The target is large ribosomal subunit protein uL29 from Myxococcia.

Target sequence: MIAKELRTKDDKELNVLLAEARSKLFDHKIKNGIHQLVDVSQIRKTRREIARIETILRSREIAKASQAEQE

Starting nanobody (VHH) binder, numbered sequentially rather than by an antibody scheme: QVQLVESGGGLVQAGASLRLSCAASGSLSDIYIVGMGWYRQAPGKQRELVAAINSLGRTTNYADSVKGRFTISRDRAKNMVYLQMNSLKPEDTAVYYCNFFYWYRGRMRDSWGQGTQVTVSS

Computed backbone of the complex, before any changes:
Amino acid sequence: MIAKELRTKDDKELNVLLAEARSKLFDHKIKNGIHQLVDVSQIRKTRREIARIETILRSREIAKASQAEQE
Amino acid sequence: QVQLVESGGGLVQAGASLRLSCAASGSLSDIYIVGMGWYRQAPGKQRELVAAINSLGRTTNYADSVKGRFTISRDRAKNMVYLQMNSLKPEDTAVYYCNFFYWYRGRMRDSWGQGTQVTVSS
Repeated sequence: MIAKELRTKDDKELNVLLAEARSKLFDHKIKNGIHQLVDVSQIRKTRREIARIETILRSREIAKASQAEQE
Repeated sequence: QVQLVESGGGLVQAGASLRLSCAASGSLSDIYIVGMGWYRQAPGKQRELVAAINSLGRTTNYADSVKGRFTISRDRAKNMVYLQMNSLKPEDTAVYYCNFFYWYRGRMRDSWGQGTQVTVSS
């Protein structure tokens, strides 16, 4: 999923997607450890998706903190 | 950071069952637990994956040598993971280690227990 699509989602939806992406990365690592074939490009895509989601959530957290300080 | 304590090992006869338990404790507030697993190491051999379960409880993975005999499960409320070992064989003799994978400050990390001995006599 690209950043543009991710930005349309609220924090609750993003946290669900983040949990699913982290679980997918774990499953790929475990399958590789038991010598099952895994698509390495999917591992890279999953890491990138995690990074995009974390960036969006961090940006929103910073914005909330800035608003609280203006009070 | 995460501390793990295994229990439930012992000496049993072939065909018997054992249930291993692993409790996680320590500073859990800053981490996101991603998955849990059991590994084993027999004398003179490399450590091998036995079973793994993700934190959502939706996907389990087993080594071929234990499929149909071992079952991994978890108790989310207690941060416990279990390994039910049925139809034990002498080749299952090993030290069994619990392992938690967690996300901490943008990086995936893991913690290991000290291990519990399982010995299966013929």

All structures and binding outcomes here are computational predictions, and none has been measured.

The first mutant carries F101Y in the binder's CDR3, where the phenylalanine rests against target F26 and K29. Predicted affinity is about the same as for the starting design. The tyrosine keeps both contacts, which suggests that the ring does the work and the added hydroxyl contributes little. F101 stays.

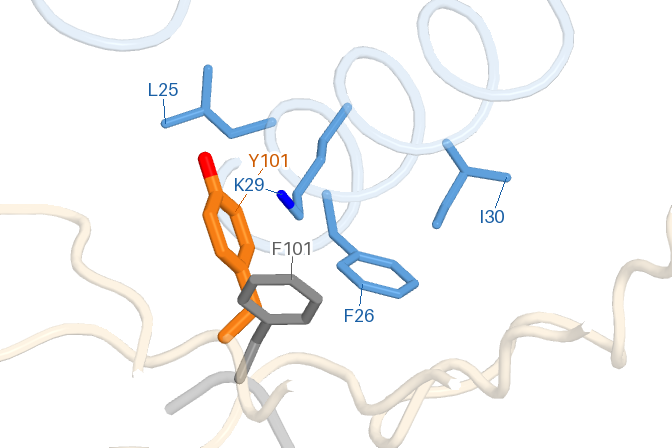
F101Y beside target L25, F26, K29 and I30, with the old side chain in gray, the new one in orange and the target's residues in blue. Dashes in these pictures mark polar contacts in a single prediction; the description keeps to bonds found in a majority of the models.

W103E replaces a CDR3 tryptophan that lies against target R22, L25 and I50 and hydrogen bonds to target E54. The substitution is computed to be neutral. The glutamate gives up the ring's contacts and forms a salt bridge with R22, but also sits near the like charge of E54. The new attraction may roughly offset the lost packing and the repulsion. W103 is retained.

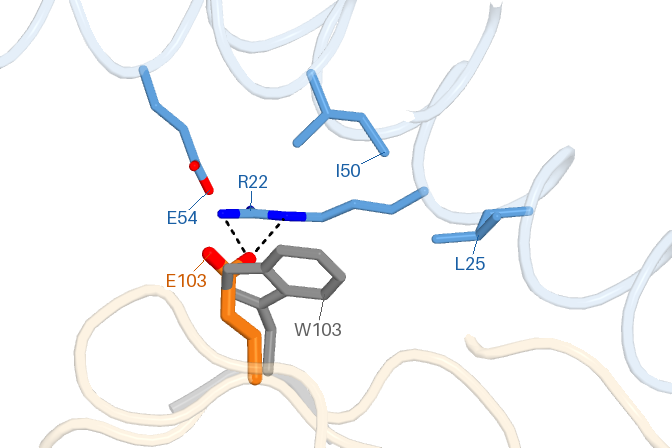
W103E with target R22, L25, I50 and E54.

R58G removes a CDR2 arginine that has no consistent contact with the target. This mutant outperforms the starting design in silico and becomes the best design so far. The glycine makes no consistent contact either, although binder framework residue L49 now reaches target G33. The local contacts do not explain the gain; a more flexible loop, or less positive charge near a target rich in lysine and arginine, could contribute.

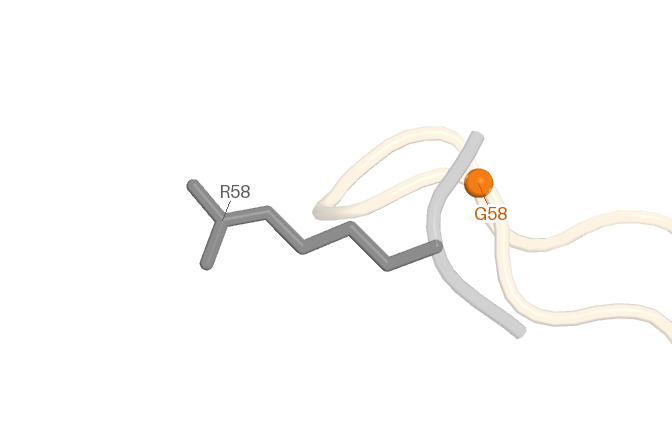
R58G, with the old binder laid onto the new pose and no target residue close enough to be drawn.

On the R58G background, D110N takes the charge off a CDR3 aspartate that only grazes target K29. The modelled interaction is essentially unchanged, and the substitution is not kept. The asparagine has no lasting contact with the target. Binder M108 gains a contact with K29, while binder L49, A52 and F101 lose theirs with target G33, F26 and K29, respectively. The charge at 110 seems to matter little in this design.

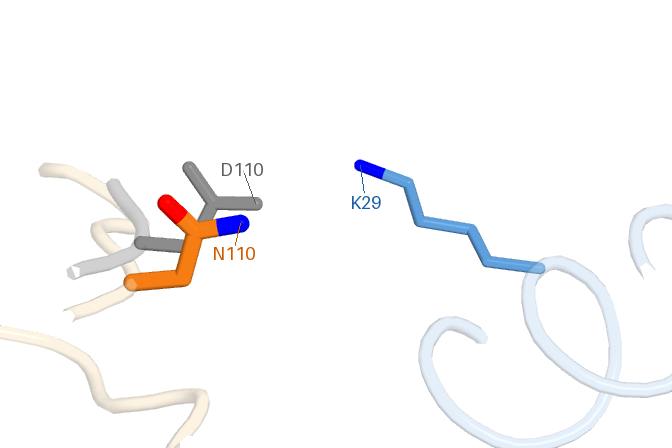
D110N with target K29.

In CDR1, Y32R swaps a tyrosine that leans on target R22 for an arginine. Predicted affinity stays level with the best design so far. The new side chain only brushes R22, as might be expected of two positive groups. Since weakening this contact costs so little, it is probably a minor part of the interface. Y32 remains.

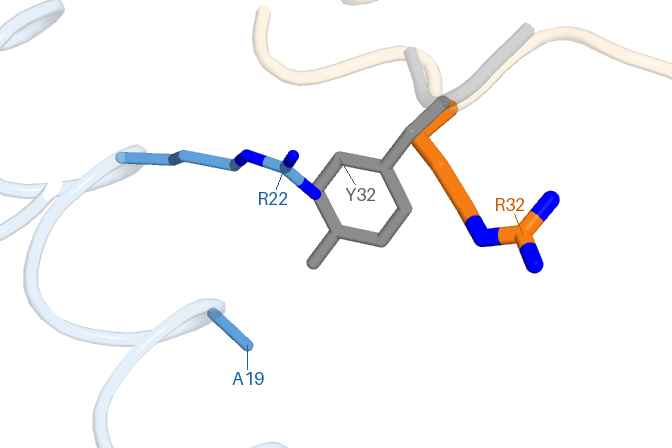
Y32R with target A19 and R22.

G35F puts an aromatic ring on a CDR1 glycine that is in marginal contact with target F26. Predicted affinity is much lower, and the mutant is dropped. No reliable bound arrangement emerges, so its contacts cannot be read. A likely explanation is that the glycine leaves room for the target helix to approach, and a phenylalanine fills that room.

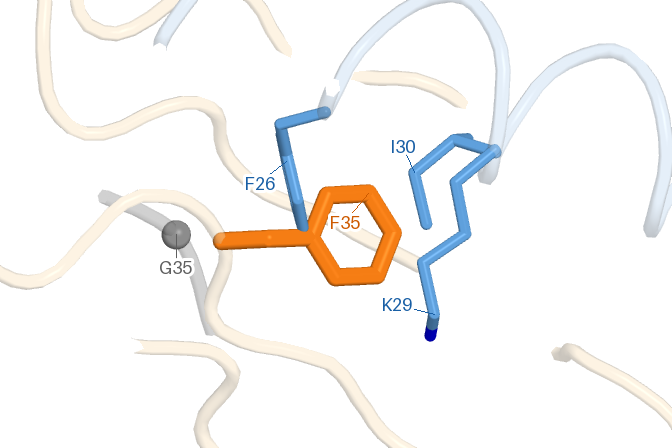
G35F, with the variant laid onto the earlier design's pose, beside target F26, K29 and I30.

A52P changes a CDR2 alanine that nestles against target F26 and I30. The substitution is computed to be unfavorable and is not carried forward. The model cannot place this mutant on the target with confidence. Proline restricts the backbone and lacks an amide hydrogen, so it may distort the strand that holds a small side chain against these two hydrophobic residues.

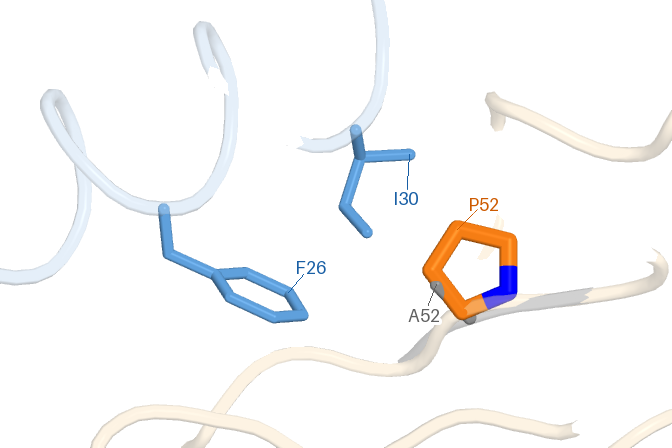
A52P, with the variant laid onto the earlier design's pose, beside target F26 and I30.

D110G removes the side chain of the binder aspartate that lightly touches target K29. In silico, the mutant performs on a par with the best design so far, and D110 stays. The glycine makes no regular contact with the target. Binder M108 settles against target L25 and F26, while binder V34 loses target R22 and binder A52 loses F26. As with asparagine, neighboring contacts shift without a net effect, so the aspartate appears dispensable at this stage.

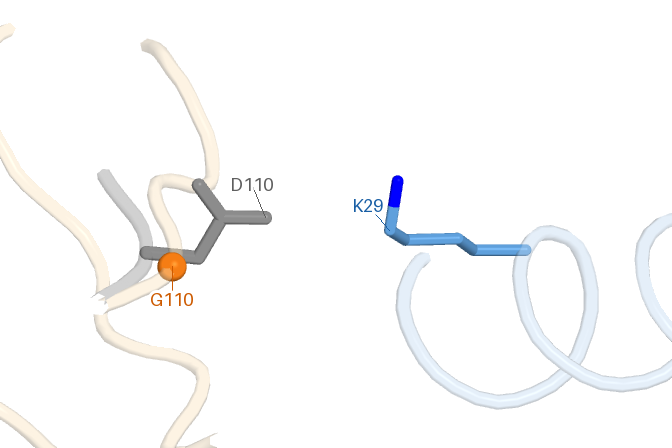
D110G with target K29.

N61Q lengthens a CDR2 asparagine that sits against target I30. The modelled interaction is neither stronger nor weaker. Glutamine makes the same contact with I30, and its extra methylene apparently finds nothing more to do. The binder keeps N61.

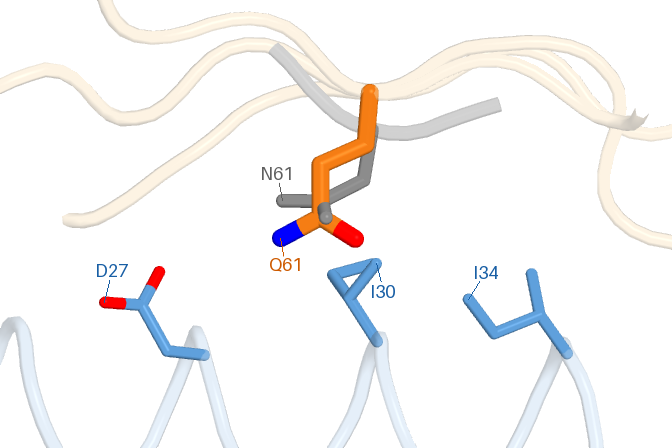
N61Q with target D27, I30 and I34.

G106S adds a small polar side chain to a CDR3 glycine at the fringe of target E54. Predicted affinity is higher, and the best design so far now carries R58G and G106S. The serine is also only in slight contact with E54, so no new interaction accounts for the result. One possibility is that serine, being less flexible than glycine, steadies the loop in a shape that suits the target.

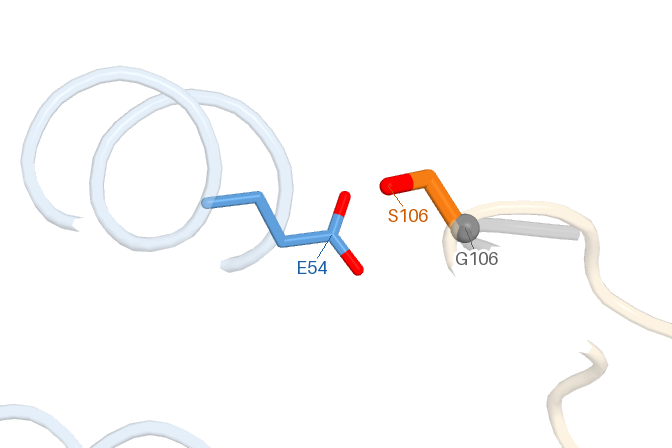
G106S with target E54.

I53V trims a methyl group from a CDR2 isoleucine that has only a glancing contact with target F26. The change is computed to make no real difference and is not adopted. Valine is just as peripheral to F26. Both residues are β-branched and hydrophobic, so they probably support the strand equally well.

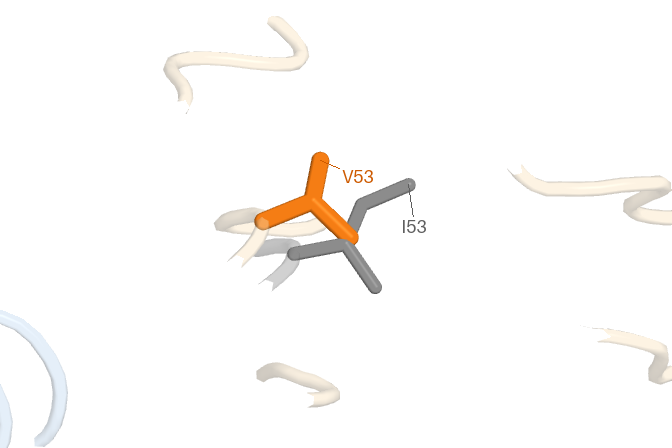
I53V, with no target residue close enough to be drawn.

M108E introduces a negative charge in CDR3, where the methionine in the best design so far only skims target L25 and R47. The modelled interaction gets stronger, and M108E joins R58G and G106S. The glutamate forms salt bridges with target K29 and R47, while binder L49 loses its contact with target G33. The gain most likely comes from replacing a loosely engaged nonpolar side chain with a carboxylate that can reach two basic residues.

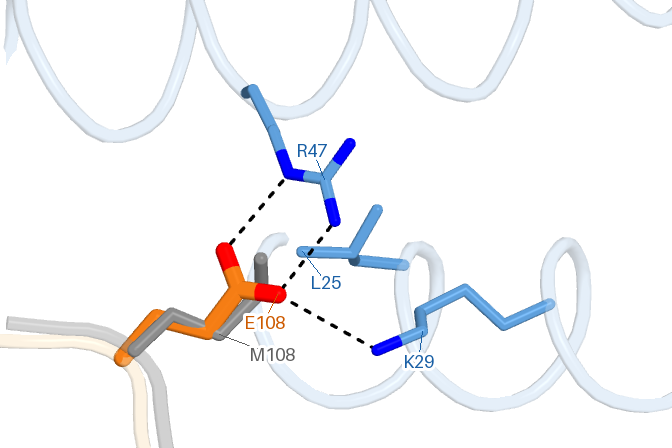
M108E with target L25, K29 and R47.

G35W places a tryptophan at the CDR1 glycine that just reaches target F26. The mutant underperforms the best design so far by a wide margin in silico, and G35 is retained. As with phenylalanine, the prediction yields no trustworthy complex. Two large rings giving the same result support the inference that there is little space here, although neither shows whether a small side chain would fit.

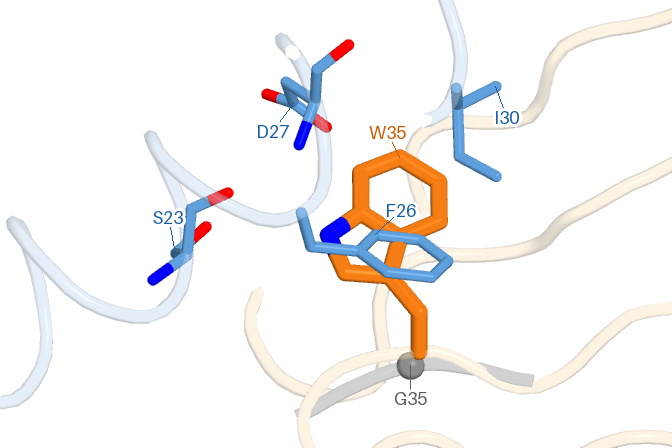
G35W, with the variant laid onto the earlier design's pose, beside target S23, F26, D27 and I30.

W103F puts a smaller ring in place of the binder tryptophan, which in the current design covers target R22, L25 and I50. Predicted affinity holds steady. Phenylalanine reaches the same three residues, so a single ring seems sufficient for this patch. Taken with the earlier glutamate mutant, this suggests that the position accepts either nonpolar packing or a charge pairing with R22. W103 stays.

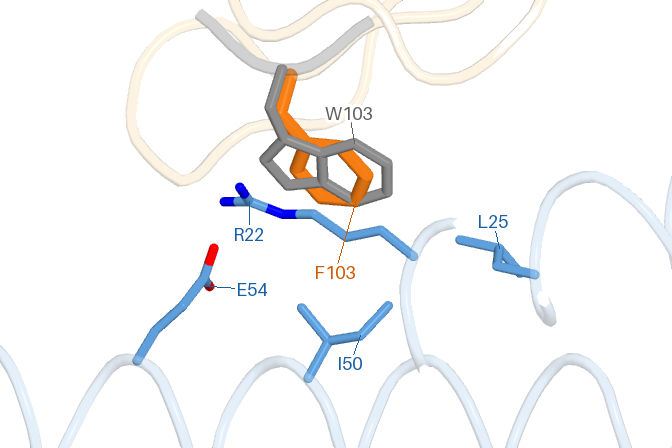
W103F with target R22, L25, I50 and E54.

G57T gives a side chain to a CDR2 glycine that does not regularly meet the target. The mutant matches the best design so far in silico and is set aside. The threonine makes only a faint contact with target S23. There appears to be room for it, but little for it to engage.

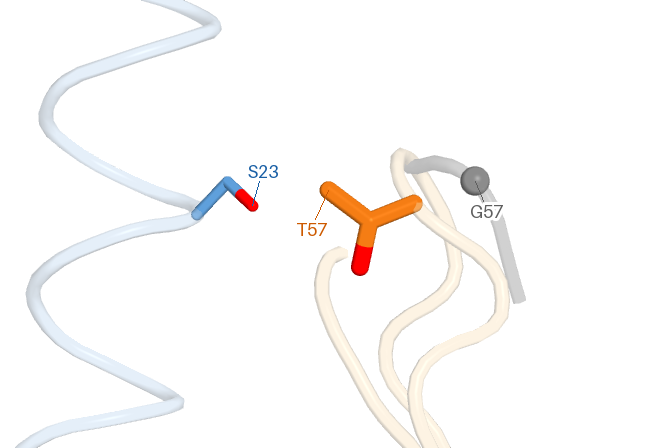
G57T with target S23.

D30G removes a CDR1 aspartate that has no persistent target contact. The computed effect is negligible, and D30 is kept. The glycine also stays clear of the target. Set beside R58G, this shows that a glycine outside the contact surface does not automatically raise predicted affinity.

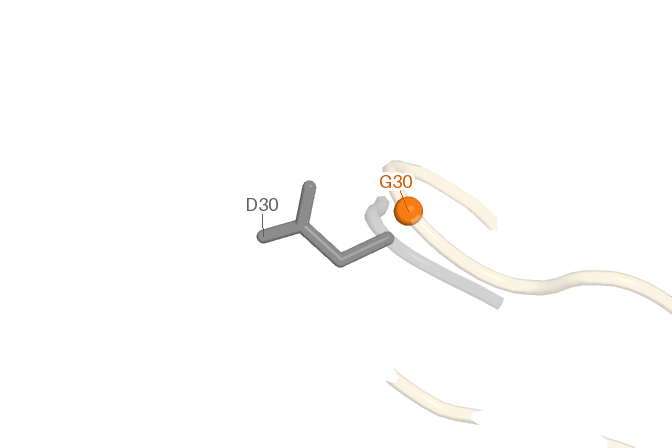
D30G, with no target residue close enough to be drawn.

E108F exchanges the binder glutamate that bridges target K29 and R47 for an aromatic residue. The substitution is computed to be strongly unfavorable, so E108 stays. The phenylalanine lies against target L25 and K29, but both salt bridges are gone. Binder S106 gains a hydrogen bond to target E54, while binder N54 loses one to the backbone of target S23 and binder F101 loses contact with L25. Both nonpolar residues tried at 108 fare worse than glutamate, which points to the value of the charge. The bulky ring may also unsettle its neighbors.

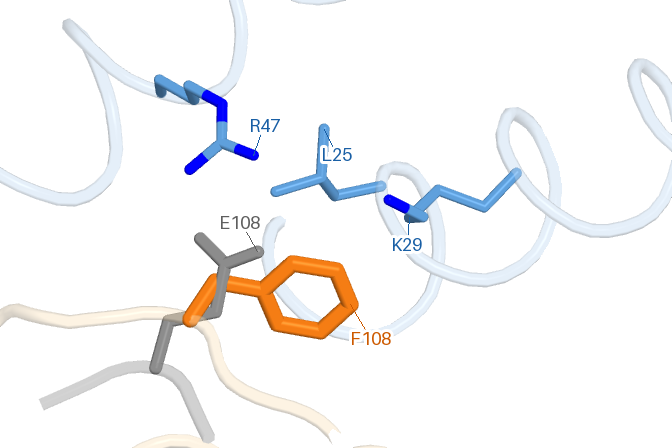
E108F with target L25, K29 and R47.

N54Y alters a CDR2 asparagine that now rests on target F26 and hydrogen bonds to target D27 and to both the side chain and backbone of target S23. Overall, the modelled interaction is about as strong as before, and N54 is retained. The tyrosine lies across F26, D27 and I30 and keeps a hydrogen bond to D27, but has none to S23.

Contacts also shift further away. Binder Q46 meets target H35, the backbone of binder R47 hydrogen bonds to H35, and binder L49 forms a backbone-to-backbone hydrogen bond with target G33. Meanwhile, binder V34 loses target F26, binder L56 loses target S23, and binder E108 loses its salt bridge to target K29. These gains and losses appear to cancel.

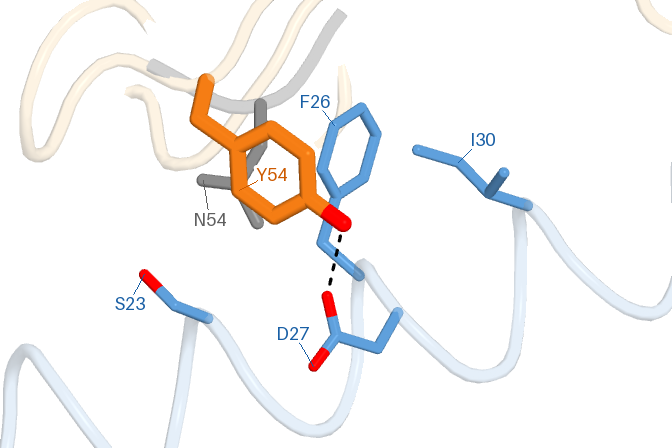
N54Y with target S23, F26, D27 and I30.

Y32F takes the hydroxyl off the CDR1 tyrosine that lies along target R22. There is no appreciable change in predicted affinity, and the substitution is not kept. Phenylalanine retains R22 and adds a contact with target A19. With tyrosine, phenylalanine and arginine all performing alike, the position seems tolerant.

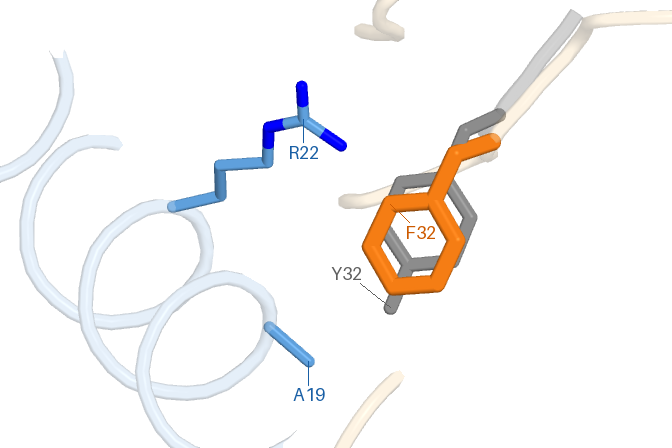
Y32F with target A19 and R22.

The best design overall carries R58G, G106S and M108E. Its predicted affinity is much higher than that of the starting design, and its interface is modelled with moderate confidence.

Final sequence: QVQLVESGGGLVQAGASLRLSCAASGSLSDIYIVGMGWYRQAPGKQRELVAAINSLGGTTNYADSVKGRFTISRDRAKNMVYLQMNSLKPEDTAVYYCNFFYWYRSRERDSWGQGTQVTVSS

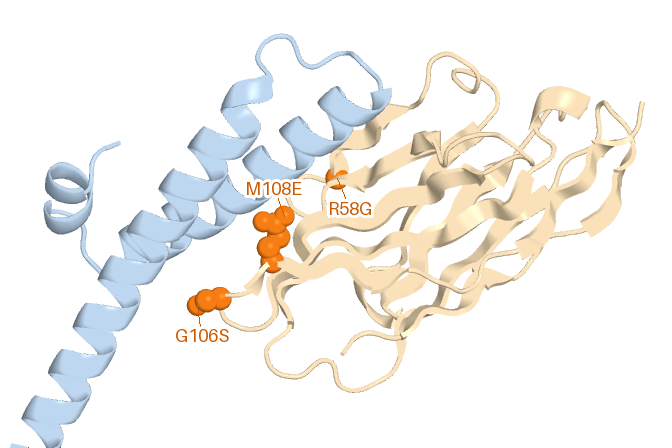
The whole final complex, with the target in pale blue, the binder in pale orange and the side chains that differ from the start as orange spheres.

The predictions favor a binder that covers the hydrophobic helical face formed by target L25, F26 and I30 and pairs with the charges beside it. Binder V34, A52, N54 and F101 surround target F26, while binder L49, A52 and N61 cover target I30, with L49 extending to target I34. An aromatic ring suits binder position 101. One at 103 spans target R22, L25 and I50, although glutamate does about as well there. Binder N54 supplies hydrogen bonds to target S23 and D27, with binder L56 also against S23, but tyrosine at 54 is computed to be comparable.

The clearest side-chain preference is for glutamate at binder position 108, between target K29 and R47. Binder D110 also pairs with K29 in the final model, though it could be replaced at no predicted cost in an earlier design. Glycine at 58 and serine at 106 are favored as well, perhaps through their effects on the loops. The substitutions tried at binder positions 30, 32, 53, 57 and 61 make little difference. The predictions argue against large rings in place of binder G35, proline at 52, and trading the acid at 108 for a nonpolar side chain.